Designing a minibinder against a Bacteroidales RNA 2',3'-cyclic phosphodiesterase

The binder covers a stretch of this enzyme's strands and loops where aromatic side chains lie among arginines, lysines and aspartates. All structures and outcomes here come from computation, and no affinity has been measured.

Target: MKRTFIAIKILPRESMVEIFNHFREDLSREKIKWVDPESMHITLCFLGDTNEDKIPGLKDEIEKAVSFFPPLKLTFHGCGIFRNFRDPRVIWFGLEKNELLKDLKKSLDNTIEPFGFIPDKREFRPHLTMARIKWIRDISVLEDLIDAYKDEPVLVSEISEVIFYESILKPDGPVYIPLLKATLEGLALKM

Starting binder: MITREEFDKLYEKVGKSLQFLFDAILGPITTKEFKEYLFDFARENNITDAEELKAAFSEYLRSFQ

Structure prediction before any mutation:
């Protein structure tokens, strides 16, 4: 058994890192756990426990499904929180709606389902987690930061591949091992 | 409420699958931090059963999507 998921890796760049550091600096006295920027990704499909006998077939079908899609342009815009300022739990970078990404997610759901995986049917609203909040003493600092960045450009990311990952739990955090890097090879009919 | 020894037994039954889900939804976490997070959740919700913990914590995590 391997624990697997399908995701898009997001490489942090100067503007995203600058915003991340501003949040971390201003909230440095709060009980917040910051996500390592080098580990940032958008999960498309969470498969979970995966019989190793299924992996070769999954790799083949995932590669085929992904190959029909052109490279993606993902626009990260604004910062926000879950749930709200009275119950702050997560700080995130927002992702602008992207119809190709939505279609890719749906195609991958359809791809994994015959192998016995049940897709999450909830609305796909991807975001990029910046931090998890255990406790905030002075909420006004978080309010000011969100207000300052809620409409700011963060990052435009050019995506050429989708990764089928194994996750191995280690004491210091998960290790993600690519089982397949599937290339987005579809022709852009000028989407 | 739940003791550390009782929690360790729950963690061995369901903790790894919950940590994997946590990583996917709320970002990567160390095993030590995850154990404390899950222990606090189980204690605050008066949960001592492994299947109840799995169901409740999974629903809690998915509420952040």
């Amino acid at each position: 058994m391997k624990r697997t998921f399908i995701a898009i890796k997001i490489l942090p760049r100067e503007s995203m890192v600058e915003i991340f550091n501003h949040f971390r600096e201003d909230l440095s006295r709060e009980k917040i756990k910051w996500v390592d920027p080098e580990s940032m990704h958008i999960t498309l499909c969470f498969l979970g426990d995966t019989n190793e006998d299924k992996i070769p077939g999954l790799k083949d079908e995932i590669e085929k499904a992904v190959s029909f899609f052109p490279p993606l342009k993902l626009t990260f815009h604004g910062c926000g929180i879950f749930r709200n300022f009275r119950d702050p739990r997560v700080i995130w970078f927002g992702l602008e709606k992207n119809e190709l990404l939505k279609d890719l997610k749906k195609s991958l759901d359809n791809t994994i389902e015959p192998f016995g995986f049940i897709p999450d049917k909830r609305e796909f609203r991807p975001h990029l987690t910046m931090a998890r909040i255990k406790w905030i003493r002075d909420i006004s600092v978080l309010e000011d930061l969100i207000d300052a960045y809620k409409d700011e450009p963060v990052l435009v990311s050019e995506i050429s591949e989708v990764i089928f990952y194994e996750s191995i739990l280690k004491p210091d955090g998960p290790v993600y091992i690519p089982l397949l890097k599937a290339t987005l090879e579809g022709l852009a009919l000028k989407m | 409420m739940i003791t550390r020894e009782e929690f360790d037994k729950l963690y061995e039954k369901v903790g790894k699958s919950l940590q994997f889900l946590f990583d996917a939804i709320l970002g990567p976490i160390t095993t030590k931090e995850f154990k404390e997070y899950l222990f606090d959740f189980a204690r605050e919700n008066n949960i001592t059963d492994a299947e109840e913990l799995k169901a409740a914590f999974s629903e809690y995590l998915r509420s952040f999507q």

Each variant is compared with its parent, the best design so far. Mutated residues always belong to the binder, and the residues they contact belong to the target.

What does Q19Y/T31W do? Gln19 rests on Leu169, while Thr31 hydrogen-bonds to the backbones of Lys170 and Pro171.

Prediction: The variant is expected to be a much weaker binder. Tyr19 still meets Leu169 and Trp31 touches Pro171, but the hydrogen bonds are gone. Their loss may matter, though either mutation could be responsible.

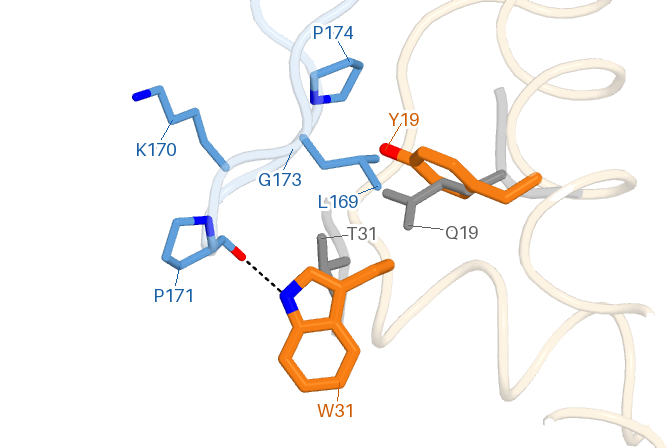
Q19Y/T31W near target Leu169, Lys170 and Pro171, with old side chains gray, new ones orange and target residues blue. Each close-up shows one of several predicted models, with close polar atoms joined by dashes; the discussion ignores those that don't recur across predictions.

What about Q19W alone, at the first-helix position beside Leu169?

Prediction: A weaker binder is expected. Trp19 reaches Pro174 as well, but backbone hydrogen bonds to target Arg122 and Arg132 disappear. The large ring may shift the binder.

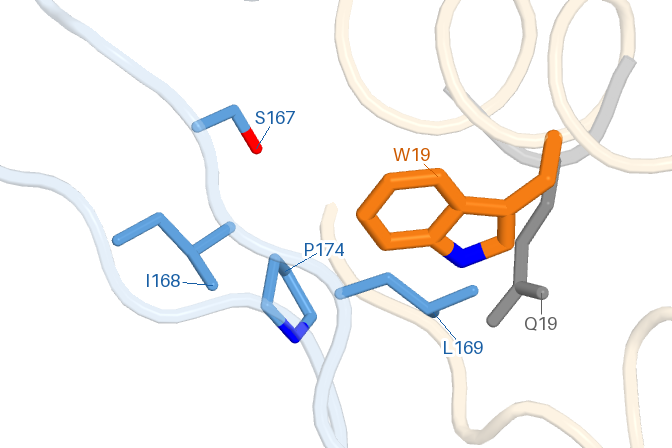
Q19W near target Leu169 and Pro174.

How does K32Q/F64D fare? Lys32 has no lasting contact, and Phe64, in the third helix, nestles against Phe82, Arg83, Arg89 and Val90.

Prediction: This should be a far weaker binder, and it cannot be placed reliably on the target. Losing the ring's nonpolar packing is the likelier cause, although the mutations are not separated.

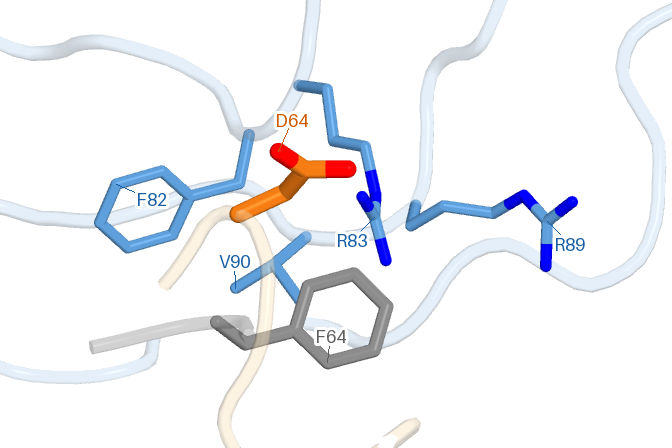
F64D overlaid on the parent's pose, near target Phe82, Arg83, Arg89 and Val90.

What follows from I29S/E33Q? Ile29, in the loop after the first helix, leans on Arg132, and Glu33 forms a salt bridge with Lys33.

Prediction: Expected binding is about unchanged. Ser29 only grazes the target, while Gln33 stays against Lys33 and hydrogen-bonds to Arg132. Gains may offset losses.

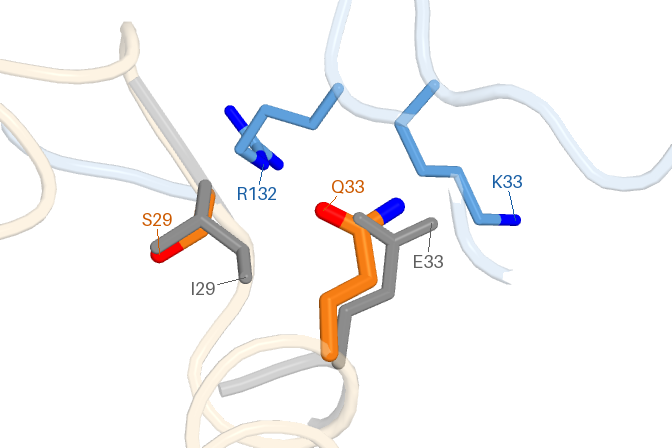
I29S/E33Q near target Lys33 and Arg132.

What happens with P28V/F64G? Loop residue Pro28 touches Ser39 and Pro174, and its backbone bonds to Arg132. Phe64 occupies the patch around Phe82.

Prediction: A much weaker binder is expected, with no dependable placement. Valine may loosen the loop and glycine leaves the patch bare, so either could contribute.

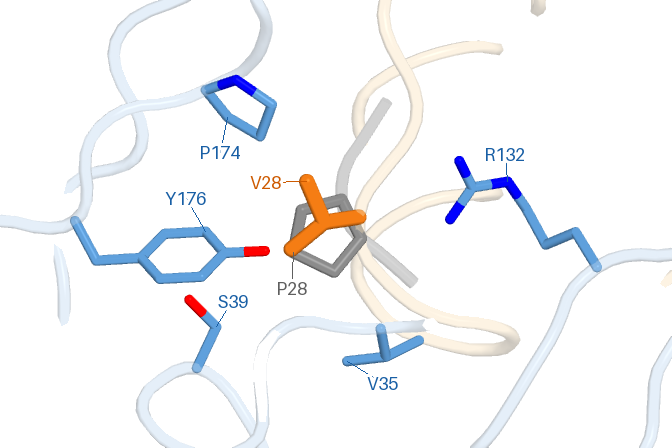
P28V near target Ser39, Arg132 and Pro174.

How does Q19E/F20R compare? Gln19 touches Leu169, and Phe20 lies against Arg3, Thr4, Phe5, Phe46, Gly48 and Ser167.

Prediction: The variant is expected to bind far more weakly, and its position is uncertain. Arginine plausibly suits this partly aromatic site poorly and repels target Arg3, but Glu19 may share the blame.

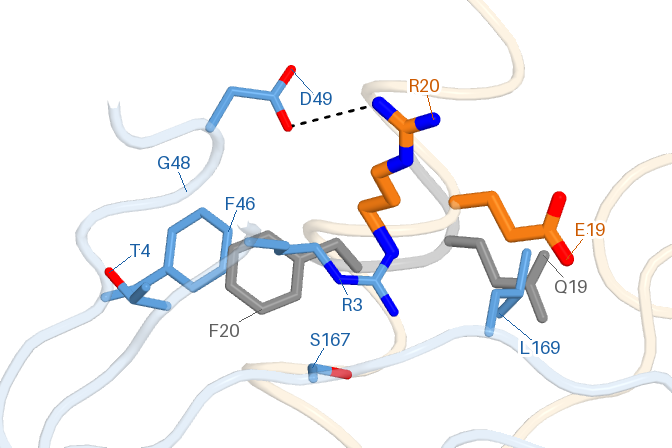
Q19E/F20R near target Arg3, Phe46 and Leu169.

What does K16E/S17D bring to the first helix? Lys16 rests on Leu169, and Ser17 just brushes Arg3.

Prediction: This is expected to be a stronger binder, and it becomes the parent. Both new acids form salt bridges with Arg3, and Glu16 keeps the Leu169 contact. The paired charges apparently outweigh Asp17's closeness to the negative Asp49, though neither mutation can be credited alone.

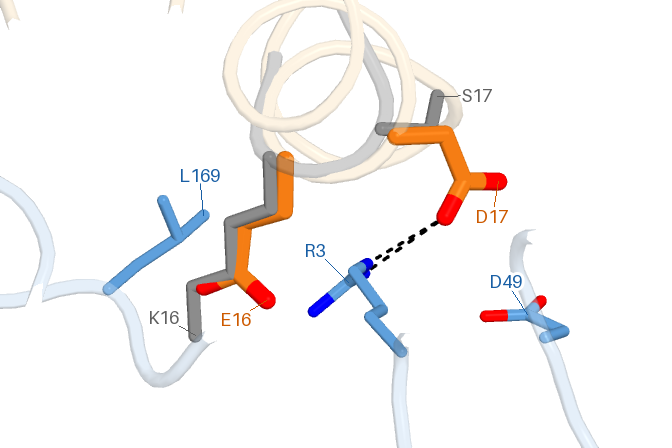
K16E/S17D near target Arg3, Asp49 and Leu169.

What is the effect of E16Y, given that Glu16 pairs with Arg3 and touches Leu169?

Prediction: Expect a weaker binder. Tyr16 lies against both, but the salt bridge is lost and binder Phe20 leaves target Phe5. Charge seems more useful here than ring packing.

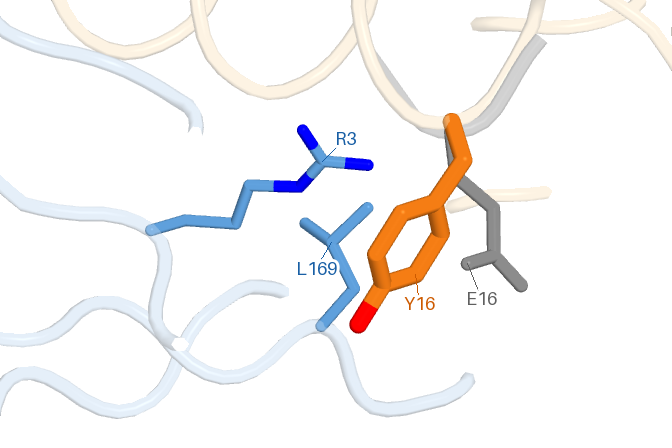
E16Y near target Arg3 and Leu169.

How does T30F perform, where loop residue Thr30 sits against Asp172?

Prediction: The variant should be a weaker binder. Phe30 touches the same aspartate and gains no partner, and a nonpolar ring is probably a poor neighbor for a carboxylate.

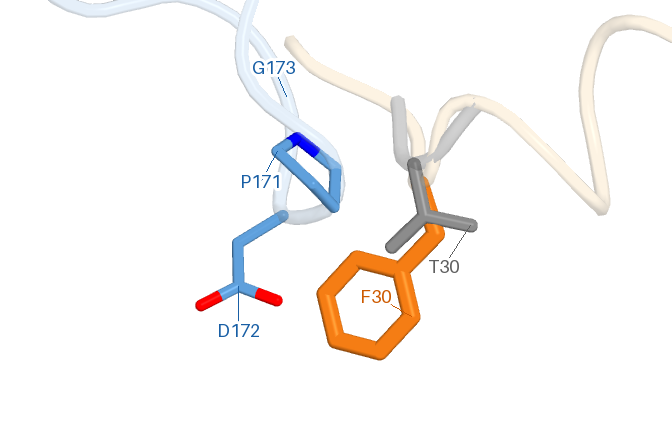
T30F near target Pro171, Asp172 and Gly173.

What does R62N change? Arg62, in the third helix, forms a salt bridge with Asp120 and lies against the like-charged Arg122, with a backbone hydrogen bond to it.

Prediction: Little change in binding is expected. Asn62 merely rests on Arg122, so lost attraction may be balanced by relieved repulsion.

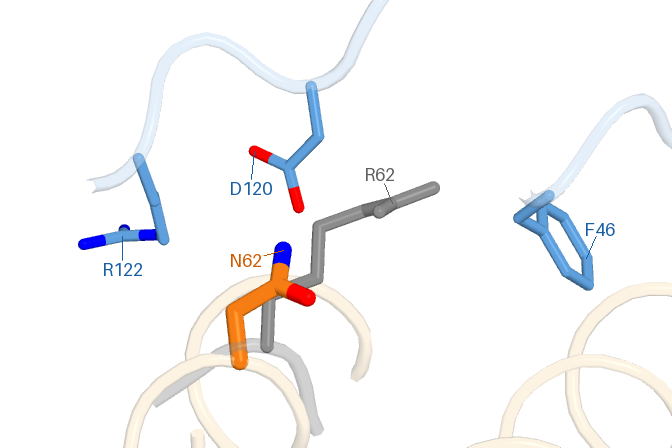
R62N near target Asp120 and Arg122.

What about T30Y, again replacing the threonine beside Asp172?

Prediction: A weaker binder is expected. Tyr30 touches Asp172 without hydrogen-bonding to it, and binder Tyr60 loses its bond to target Arg89. Together with Phe30, this suggests that large rings fit poorly here.

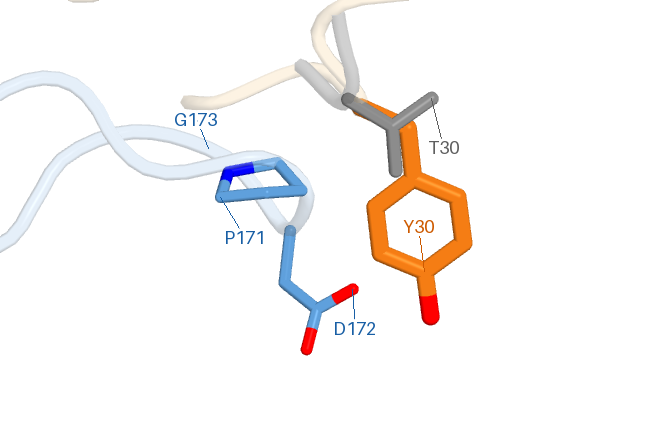
T30Y near target Pro171, Asp172 and Gly173.

How does R62S fare, replacing the arginine that contacts Asp120 and Arg122?

Prediction: It is expected to bind about as well as the parent. Ser62 hydrogen-bonds to Arg122, and the Asp120 salt bridge again appears dispensable.

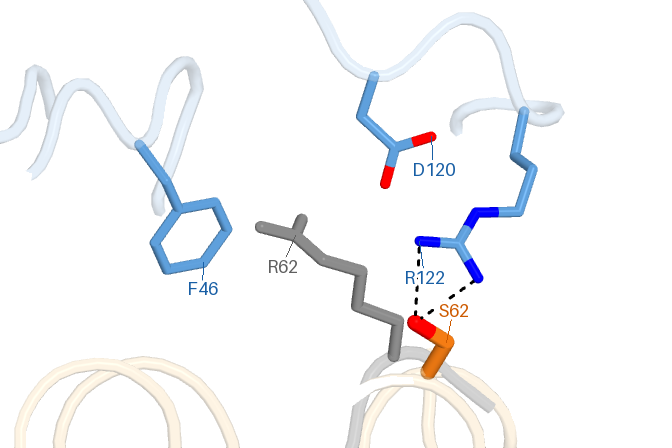
R62S near target Asp120 and Arg122.

What does T31M do at the start of the second helix? In this parent, Thr31 makes a backbone-to-backbone hydrogen bond with Pro171.

Prediction: A stronger binder is expected, and this becomes the parent. Met31 keeps that bond and spreads across Leu169, Lys170 and Pro171, while binder Ile25 gains a backbone bond to target Thr129. Flexible methionine probably adds packing while preserving the backbone pairing, which the Trp31 variant lacked.

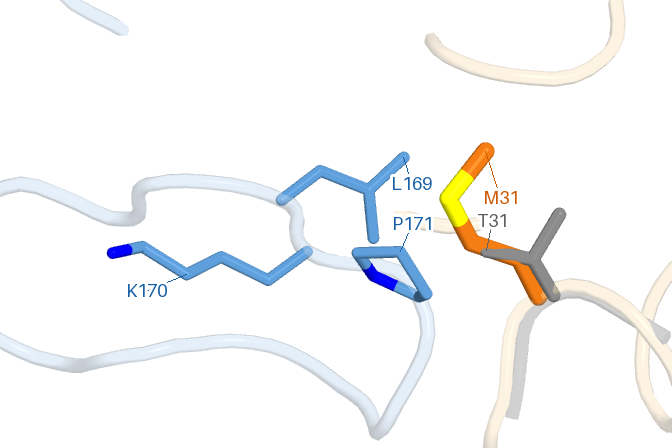
T31M near target Leu169, Lys170 and Pro171.

What comes of Q19I, where glutamine still rests on Leu169?

Prediction: This should be a weaker binder. Ile19 keeps that contact, but binder Ala24 and Ile25 lose backbone bonds to target His41 and Thr129. As with tryptophan, the cost may lie in how the helix sits, though the local contacts do not explain it.

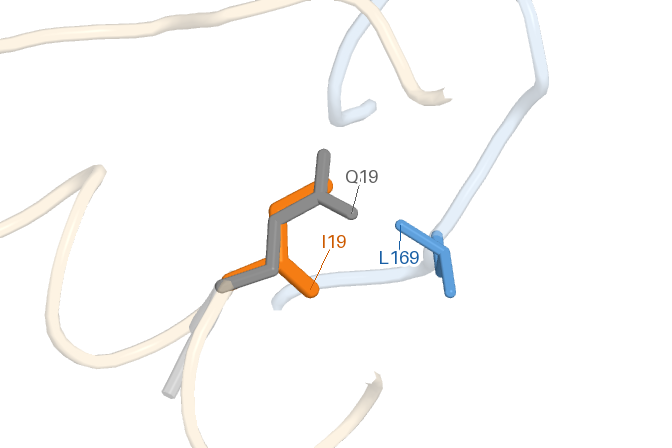
Q19I near target Leu169.

How does A24L compare? Ala24, late in the first helix, touches Phe46, and its backbone bonds to His41 and Thr43.

Prediction: The variant is expected to be a stronger binder and becomes the parent. Leu24 settles among Phe5, Phe46 and Tyr176. Filling this aromatic hollow seems to outweigh losing those hydrogen bonds.

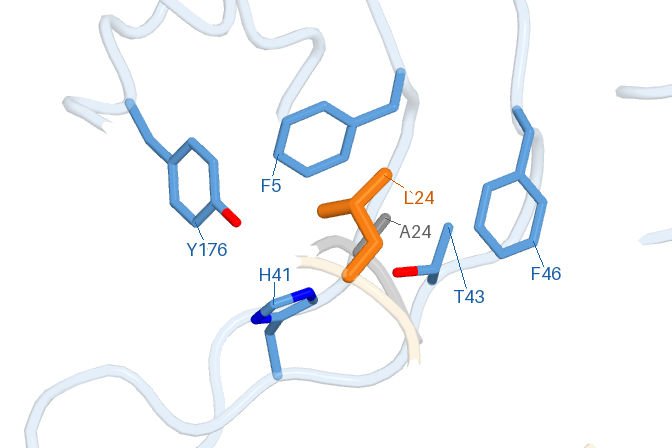
A24L near target Phe5, His41, Thr43, Phe46 and Tyr176.

What happens with F20A/E59L? Phe20 lies against Arg3, Thr4, Phe5, Gly48 and Ser167, and third-helix Glu59 forms a salt bridge with Arg122.

Prediction: Expect a weaker binder. Ala20 reaches only Arg3 and Phe46, Leu59 makes no lasting contact, and binder Leu24 leaves target Tyr176. Lost packing, the lost salt bridge or both could be responsible.

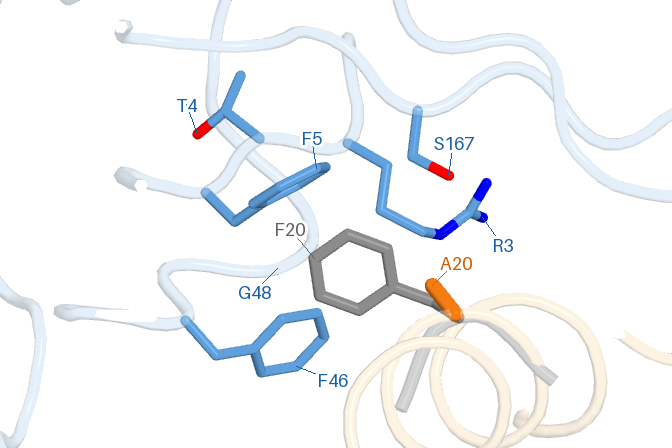
F20A near target Arg3, Phe5, Phe46 and Ser167.

What does E33R do to the second helix, where binder Glu33 pairs with target Lys33?

Prediction: Expected binding stays about the same. Arg33 has no consistent partner, which suggests that the salt bridge contributed little.

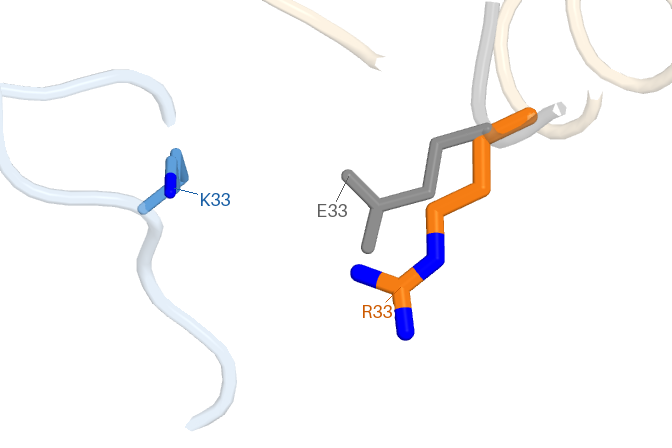
E33R near target Lys33.

The best design carries K16E/S17D/A24L/T31M. It is expected to be a much stronger binder than the start, and its interface is modelled with confidence.

Final binder: MITREEFDKLYEKVGEDLQFLFDLILGPITMKEFKEYLFDFARENNITDAEELKAAFSEYLRSFQ

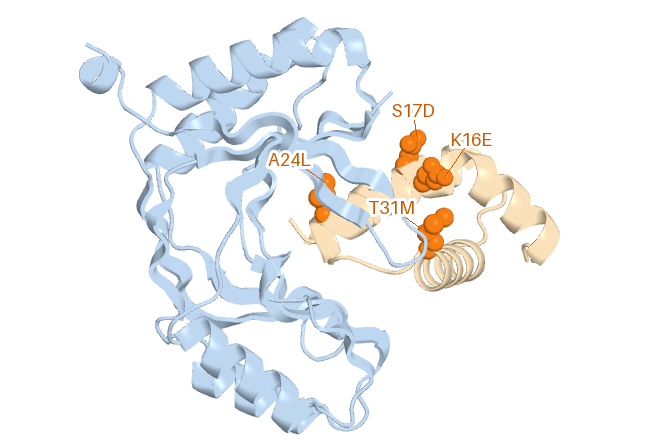
The final complex, with the target pale blue, the binder pale orange and side chains that differ from the start as orange spheres.

The predictions favor acids at binder positions 16 and 17 facing target Arg3, leucine at 24 among the target's aromatic rings, and methionine at 31 along its Leu169 to Pro171 stretch. They also support keeping Phe20, Phe64 and the Pro28 loop that bonds to target Arg132, although these residues were only changed alongside others. Binder positions 33 and 62, and perhaps 29, tolerate change. The predictions disfavor aromatic rings at 16 and 30, and replacing Gln19 with tryptophan or isoleucine. Added nonpolar surface appears to help where it fills room on the target without unseating the rest of the binder.